# Varying a minibinder against a Terrabacter DUF306 protein

The target is a DUF306 domain-containing protein from an unclassified Terrabacter.

Target sequence: MPDAVVPGELEGTWRSLDQGSAEVLYTFRPDGRFERAEVMMQSRSSGTFEFDIGTKGVVDVTGPTLTLTPQGGVQTLHDPDSPSGSYDGRPLDDLSKETYRWSREGENLVLVGRFGAVTYEPMTQEAPR

Starting binder: NRLKRIARKLKEAEDEEDFAEVVEDFRDYAREVAESGDEEEQNDAFRLFMKILFAAQQAGARELFEILIFFFKKVKDLQ

Structure prediction before any mutation:
């Protein structure tokens, strides 16, 4: 099977709503590739804590079913309270497939996981420009 | 061994009670690892914690995710 084709309704960059100190971003490209960033940031008296997981791979969309096949990624930890536990760019070691049901709700993307739904808002490109 | 067992439970969790059991098992394990002084094991444990955290979010387990965020703010329990 060649590269997956992503519907226009799914294309673009999406940011999770109301996740507090944690944020999940998805980018779905027309050629069937995805990127995901899982970001946790917390301000502390000792400095800024940050944990990031960047994942890349391919996405298959069949009707309401969205399947991610991660192909690689990196994780970074900056813990001001534990410099020895901090690292930059450690490779991911679990690339299991993930399956969701997807739909649109107004301008938002809804991904239904095993226990419920997470809503994502479309990201404008105001930050880069 | 124990890390692998907890990770397997995470992959097999089917409801929030299963996730809650994973969180409690991890909390017990993290306490042991923090006392061991084994830096590599402590780093591996923290990576699993973060997998559990984002797995809960991605699965839509909102209540458990909020509990994990609270534990995250007490990150010293992992060190």
């Amino acid at each position: 099977m060649p590269d997956a084709v992503v519907p226009g309704e799914l294309e673009g960059t999406w940011r999770s709503l109301d996740q507090g100190s944690a944020e999940v971003l998805y980018t779905f490209r027309p050629d069937g590739r995805f990127e995901r960033a899982e970001v946790m940031m917390q301000s502390r008296s000792s400095g800024t804590f940050e944990f990031d997981i960047g994942t890349k791979g391919v996405v298959d969309v069949t009707g309401p079913t969205l399947t991610l096949t991660p192909q690689g990624g990196v994780q970074t930890l900056h813990d001001p309270d534990s410099p020895s536990g901090s690292y930059d760019g450690r490779p991911l070691d679990d690339l299991s497939k993930e399956t969701y049901r997807w739909s649109r709700e107004g301008e938002n993307l809804v991904l239904v996981g095993r226990f419920g739904a997470v809503t994502y808002e479309p990201m404008t490109q105001e930050a880069p420009r | 061994n124990r890390l692998k067992r907890i990770a397997r439970k995470l992959k097999e969790a089917e409801d929030e009670e299963d996730f809650a059991e994973v969180v409690e098992d991890f909390r017990d394990y993290a306490r042991e690892v923090a006392e061991s002084g084994d830096e590599e094991e402590q780093n591996d444990a923290f990576r699993l914690f973060m997998k559990i955290l984002f797995a809960a979010q991605q699965a839509g387990a909102r209540e458990l995710f909020e509990i994990l965020i609270f534990f995250f703010k007490k990150v010293k329990d992992l060190q």

All structures and binding outcomes here are computed, and none is measured.

## Ala59 to Val

With Ala59 changed to Val, the binder is predicted to bind more weakly than the starting design. Ala59, in helix 3, rests against target Phe115 and makes backbone-to-backbone hydrogen bonds with Phe115 and Gly116. The variant has no reliable pose, perhaps because a branched side chain crowds this close approach. Ala59 stays.

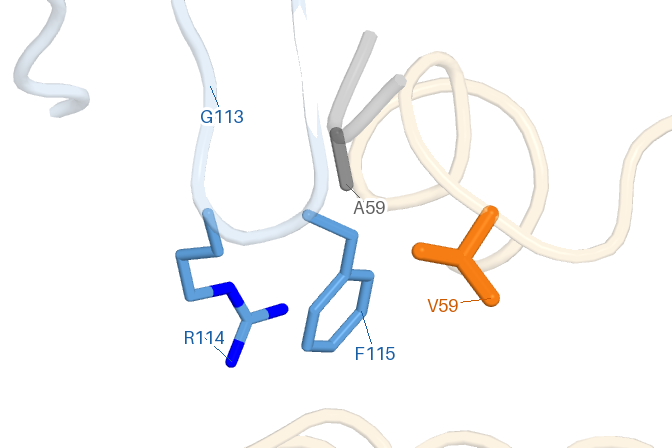
Ala59 to Val, overlaid on the earlier pose near target Gly113, Arg114 and Phe115, with the old side chain gray, the new orange and the target blue. Throughout, dashed lines are the polar contacts of just the one model drawn; only those that persist from model to model count as bonds in the text.

## Gly60 to Val

Changing Gly60 to Val weakens predicted binding. This loop glycine only grazes the target from Phe115 to Val118, yet the variant cannot be placed with confidence. The turn may need glycine's small size or backbone freedom, and Gly60 is retained.

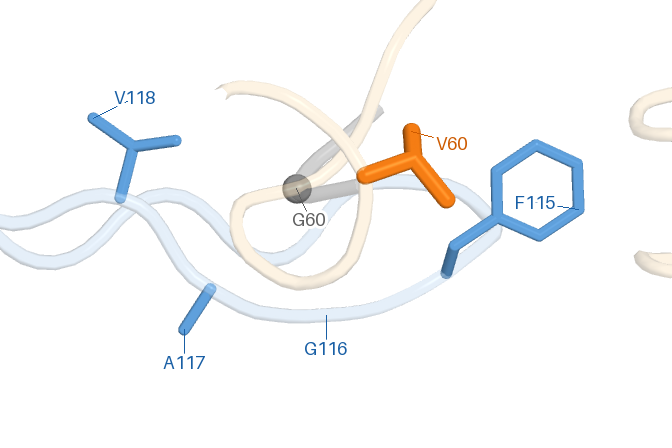
Gly60 to Val, overlaid on the earlier pose beside target Phe115 to Val118.

## Leu10 to Arg and Phe65 to Tyr

Between the starting design and the variant with Leu10 to Arg and Phe65 to Tyr, the predictions prefer the starting design. Leu10, in helix 1, has no persistent target contact, while Phe65, in helix 4, lies against target Gln19 and Ala22. The variant's pose is uncertain. The arginine might disturb the fold, or the hydroxyl might fit poorly; neither is kept.

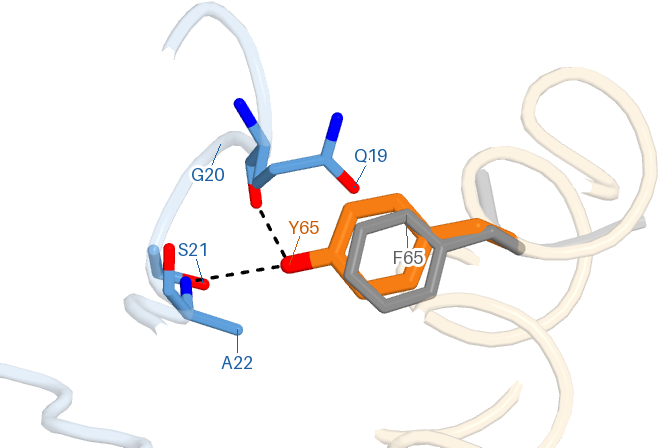
Phe65 to Tyr, with target Gln19 to Ala22.

## Met50 to Asp and Lys73 to His

Met50 to Asp with Lys73 to His probably makes a worse binder, by prediction. Met50, in helix 3, nestles against target Met40 and Phe51, whereas Lys73, in helix 4, just brushes Gln42. No dependable pose emerges. I suspect the cost of burying a carboxylate on a hydrophobic patch, though the changes are not separated. Both are dropped.

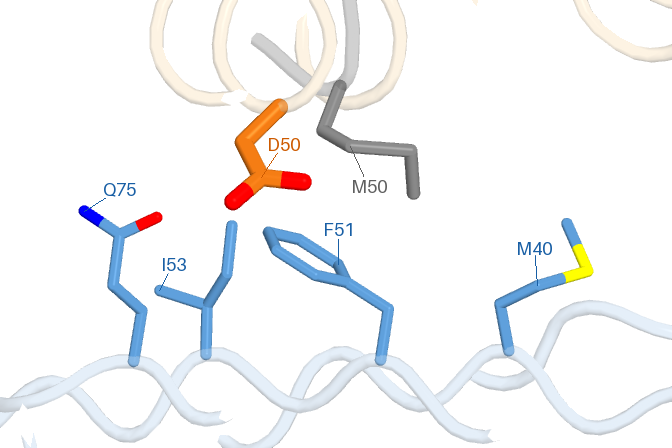
Met50 to Asp, overlaid on the earlier pose near target Met40, Phe51 and Ile53.

## Gln58 to Arg

For predicted binding, Gln58 to Arg is highly beneficial. The helix 3 glutamine hydrogen-bonds to target Glu38; arginine forms salt bridges with both Glu38 and Glu98. Binder Arg62 also settles against target Asp18. Pairing with the acids apparently outweighs the like charge of nearby target Arg36. This becomes the best design so far.

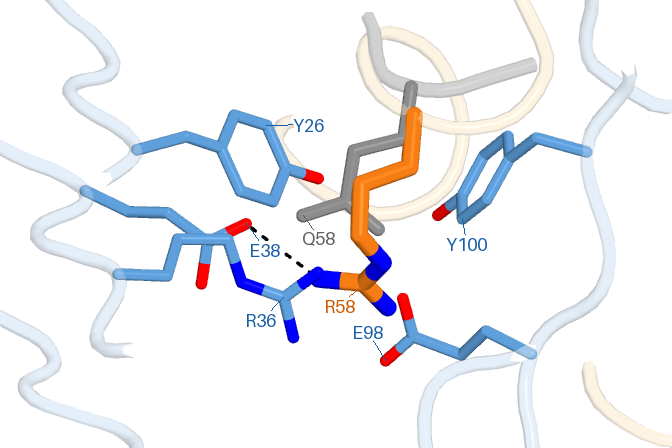
Gln58 to Arg, with target Arg36, Glu38 and Glu98.

## Met50 to Leu

Met50 to Leu is about neutral for predicted binding. Leucine keeps the contact with target Phe51 but gives up Met40. Binder Asn43 gains a hydrogen bond to target Ser82, while binder Phe46 and Arg47 part from Leu77 and Arg90, respectively. Another hydrophobic residue seems acceptable here, but Met50 stays.

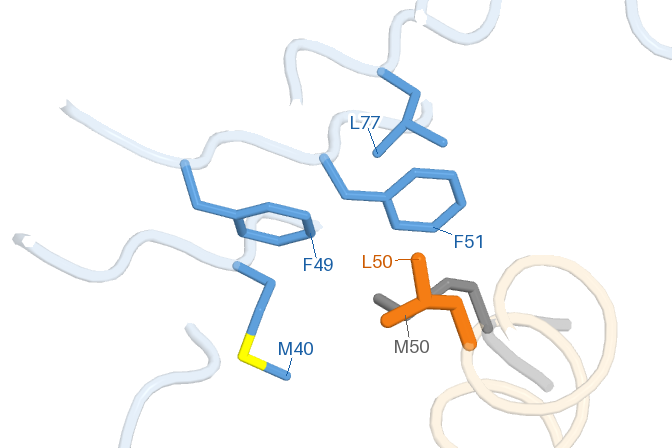
Met50 to Leu, with target Met40, Phe49 and Phe51.

## Phe54 to Met and Gln79 to Tyr

Carrying Phe54 to Met and Gln79 to Tyr, the binder is expected to bind more weakly than the best design so far. Phe54 extends from helix 3 across target Ala22, Val24, Glu38, Val39 and Phe51; methionine reaches only Glu38 and Ile53. At the binder's C-terminus, tyrosine loses Gln79's hydrogen bond to target Arg44 and its contact with Asp81. Either loss could matter, and the pair is discarded.

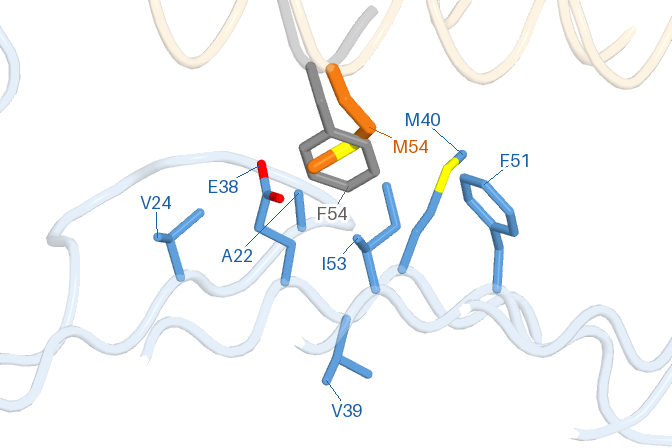
Phe54 to Met, with target Ala22, Val24, Glu38, Phe51 and Ile53.

## Phe72 to Asp and Gln79 to Lys

Introducing Phe72 to Asp and Gln79 to Lys weakens modelled binding. Phe72, in helix 4, covers target Met40 and Phe49, while aspartate merely skims Gln42. Lys79 loses the contacts with target Arg44 and Asp81, and binder Arg62 loses its hydrogen bond to the Asp18 backbone. Uncovering hydrophobic surface plausibly contributes. Neither change is kept.

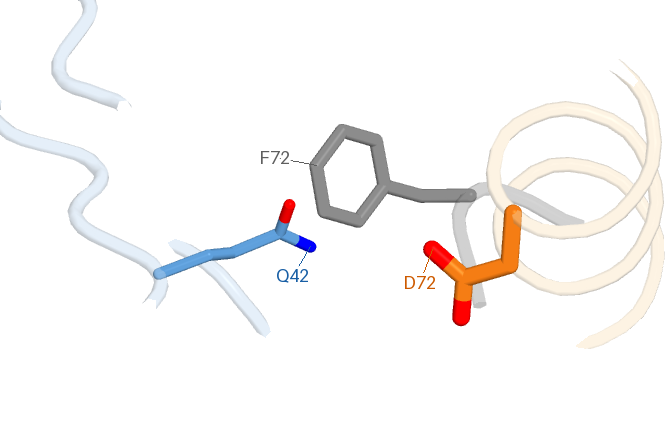
Phe72 to Asp near target Gln42, with the old binder overlaid on the new pose.

## Gln57 to Leu

Between the best design so far and the Gln57 to Leu variant, the predictions have no real preference. Both helix 3 side chains touch target Val24. Leucine trades a hydrogen bond to Tyr120 for contact with Gln19, and binder Arg58 now leans on target Arg36 and Glu38. The gains may offset the loss. Gln57 stays.

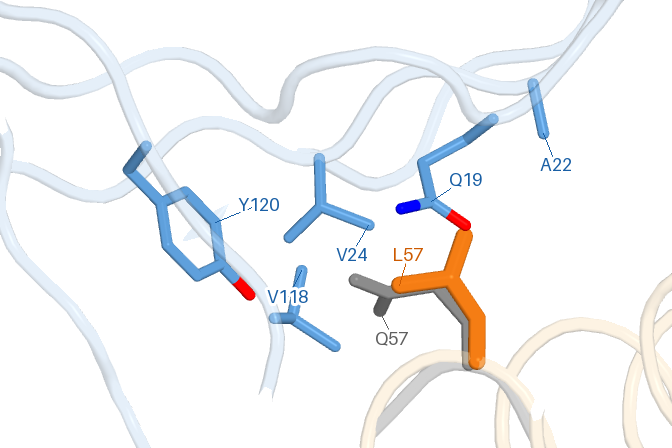
Gln57 to Leu, with target Gln19, Val24 and Tyr120.

## Asn43 to Gln and Gly60 to Ser

Asn43 to Gln with Gly60 to Ser gives a much worse predicted binder. Asn43, in helix 3, sits against target Gly85, and Gly60 borders the Phe115 loop. The variant has no trustworthy pose. As with valine, a side chain at 60 may be unwelcome, although the longer Gln43 could share the blame. Both are rejected.

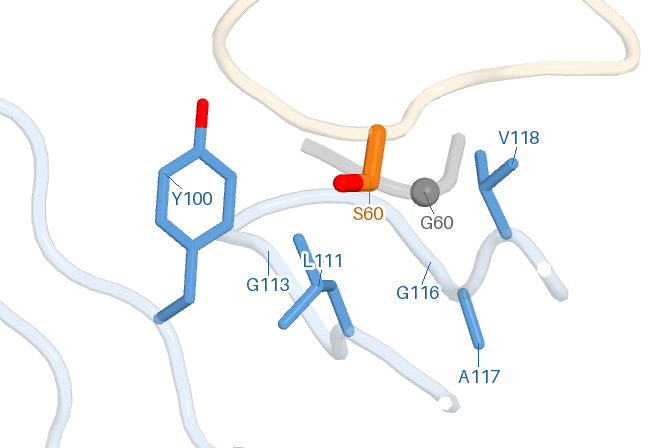
Gly60 to Ser, with target Gly116, Ala117 and Val118.

## Phe54 to His and Arg58 to Lys

Together, Phe54 to His and Arg58 to Lys are very harmful to predicted binding. They replace the ring that spans target Val24 and Phe51 and the arginine that bridges Glu38 and Glu98, and the pose becomes unreliable. Histidine is smaller and more polar, and lysine lacks arginine's broad hydrogen-bonding head. Either might be responsible, and neither is retained.

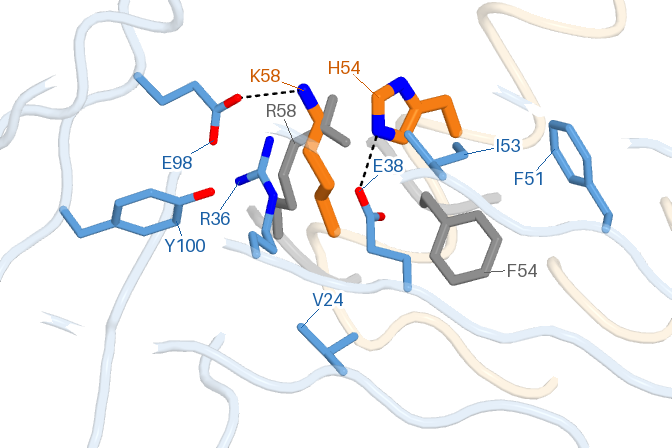
Phe54 to His and Arg58 to Lys, with target Val24, Glu38, Phe51 and Glu98.

## Glu14 to Gln and Phe54 to Tyr

Glu14 to Gln with Phe54 to Tyr is strongly unfavorable for predicted binding. Glu14, in a loop, only grazes target Arg114 and Phe115, whereas Phe54 is extensively engaged. No convincing pose is found. The added hydroxyl may not fit Phe54's largely nonpolar site, though the lost charge could also count. Both are dropped.

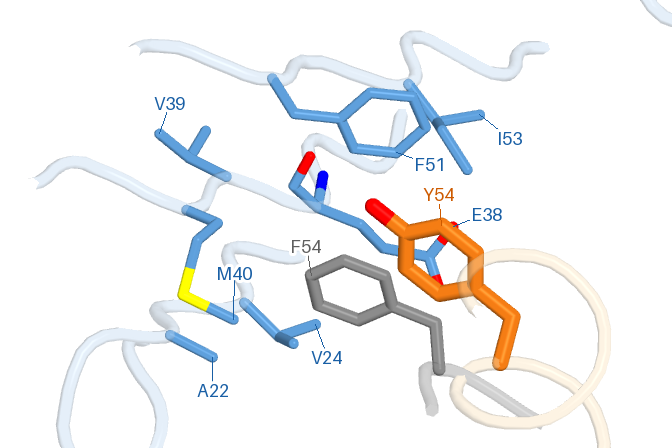
Phe54 to Tyr, overlaid on the earlier pose among target Ala22, Val24, Glu38 and Phe51.

## Lys11 to Asn and Phe54 to His

With Lys11 to Asn and Phe54 to His, the binder is predicted to bind far more weakly than the best design so far. In helix 1, Asn11 loses the lysine's hydrogen bond to target Ser96. His54 abandons the phenylalanine's partners and touches only Ile53. The pose shifts, and binder Glu39, Asn43 and Phe46 lose their contacts with target Ser84, Gly85 and Phe49, respectively. Phe54 may well hold helix 3 in register. The pair is discarded.

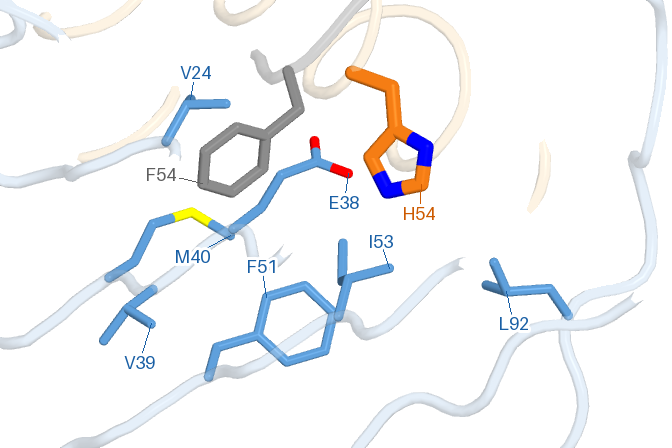
Phe54 to His, with target Val24, Phe51 and Ile53.

## Lys73 to Pro and Lys76 to Val

Introducing Lys73 to Pro and Lys76 to Val in helix 4 improves predicted binding. Lys73 only brushes target Ser21, and proline has no lasting contact. Val76 lies against target Arg44, as the lysine did. The contacts do not explain the gain, though removing positive charge near Arg44 might help. The pair is carried forward in the new best design so far.

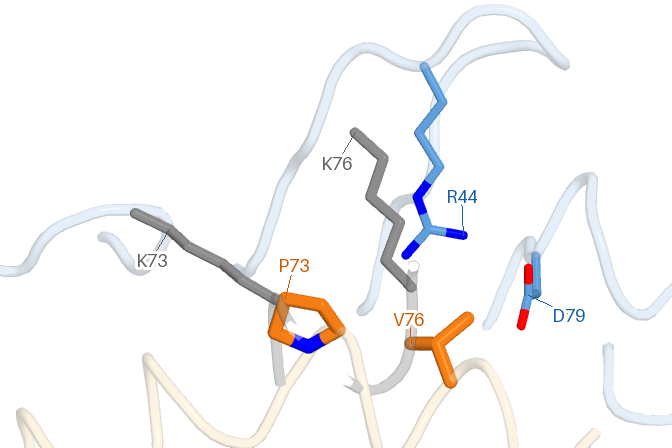
Lys76 to Val and Lys73 to Pro, with target Arg44 and Asp79 and the old binder overlaid on the new pose.

## Asp15 to Asn and Gln57 to Leu

Between the best design so far and the variant with Asp15 to Asn and Gln57 to Leu, the predictions favor the former. Loop residue 15 just skims target Phe115 either way. Gln57 now hydrogen-bonds to both target Gln19 and Tyr120, which leucine cannot do. Binder Lys51 gains a salt bridge to target Asp94, but Val76 leaves Arg44. Neither change is kept.

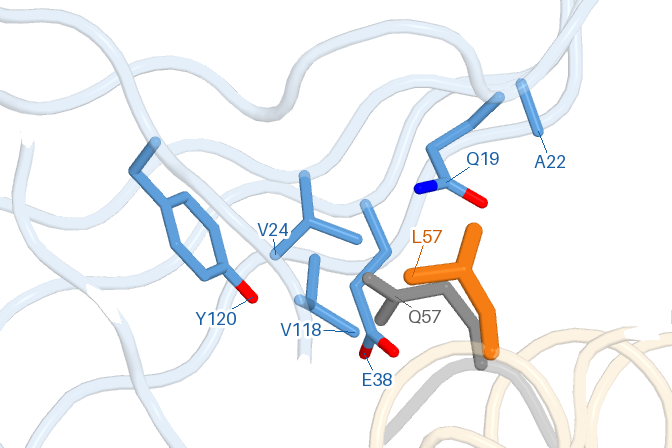
Gln57 to Leu, with target Gln19, Val24 and Tyr120.

## Ile69 to Phe

Ile69 to Phe probably makes a worse binder, according to the prediction. The helix 4 isoleucine touches target Met40, and phenylalanine adds Ser21. However, binder Leu53 loses target Met40, Phe54 loses Phe51, and Arg47 loses Arg90. The larger ring may prop helix 3 away from the surface. Ile69 stays.

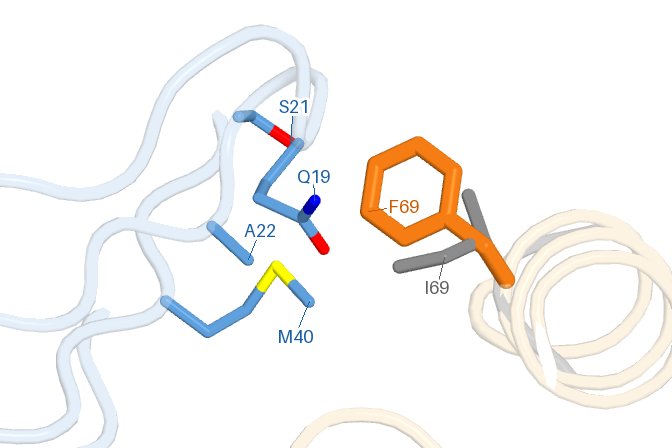
Ile69 to Phe, with target Ser21 and Met40.

## Gln57 to Leu with Pro73 and Val76 in place

For predicted binding, Gln57 to Leu alone is harmful in this background. Leucine touches target Gln19 and Val24 but forfeits the hydrogen bonds to Gln19 and Tyr120, although binder Arg58 regains a salt bridge to Glu98. The same change was neutral when glutamine bonded only to Tyr120, suggesting that the amide now has more to lose. Gln57 is retained.

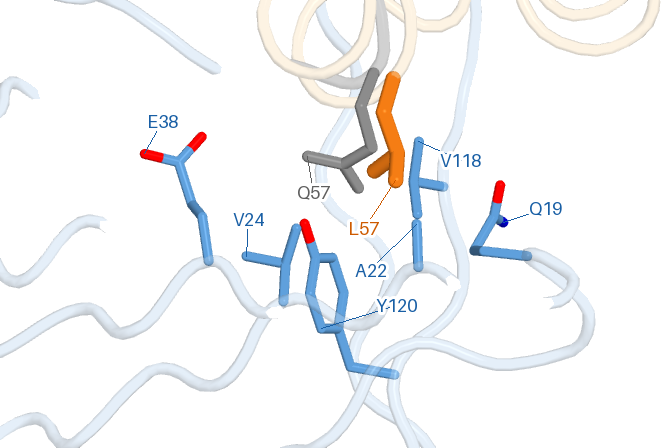
Gln57 to Leu, with target Gln19, Val24, Glu38 and Tyr120.

## Phe46 to Lys

Phe46 to Lys is favorable for predicted binding. The helix 3 ring lies against target Phe49 and Leu77; lysine instead forms a salt bridge with Asp79. Binder Glu39 and Asn43 gain hydrogen bonds to target Ser82, and Met50 picks up Phe49, though Arg47 loses Arg90. The new polar contacts seem to repay the lost ring, and the change is kept.

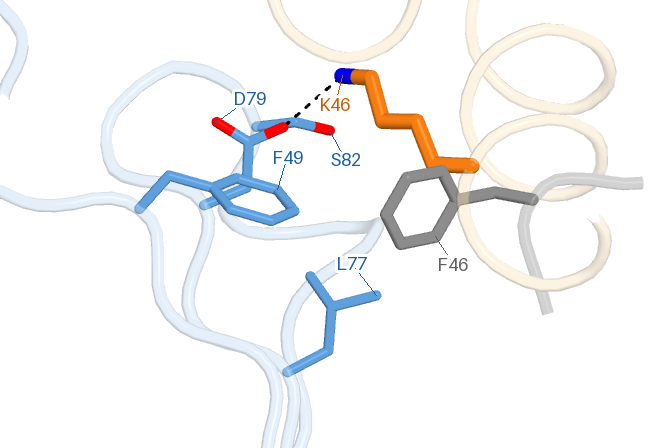
Phe46 to Lys, with target Phe49, Leu77, Asp79 and Ser82.

## What this target wants from a binder

The best design overall carries Phe46 to Lys, Gln58 to Arg, Lys73 to Pro and Lys76 to Val. Its interface is confidently modelled, and it is predicted to bind far better than the start.

Final binder: NRLKRIARKLKEAEDEEDFAEVVEDFRDYAREVAESGDEEEQNDAKRLFMKILFAAQRAGARELFEILIFFFPKVVDLQ

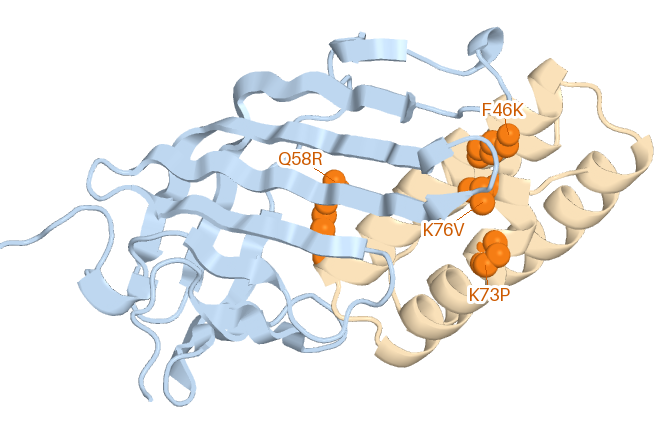
The final complex, with the target pale blue, the binder pale orange and the changed side chains as orange spheres.

The predictions favor a hydrophobic center on helices 3 and 4, laid over target Val24, Met40, Phe49 and Phe51. Binder Phe54 appears central, since every variant replacing it fares worse, though always alongside another change. Methionine or leucine serves at 50, isoleucine is preferred to phenylalanine at 69, and Phe72 completes the cover.

Around that center, they favor matched polar groups: binder Arg58 against target Glu38, Lys46 against Asp79, and Gln57 bonding to Gln19 and Tyr120. Binder Pro73 and Val76 are favored as a pair over the lysines near target Arg44.

They disfavor enlarging binder Ala59 or Gly60, where the backbone closely approaches the target's Phe115 loop. On the less direct evidence of paired changes, it also seems best to avoid aspartate at binder positions 50 and 72 and polar rings at 54.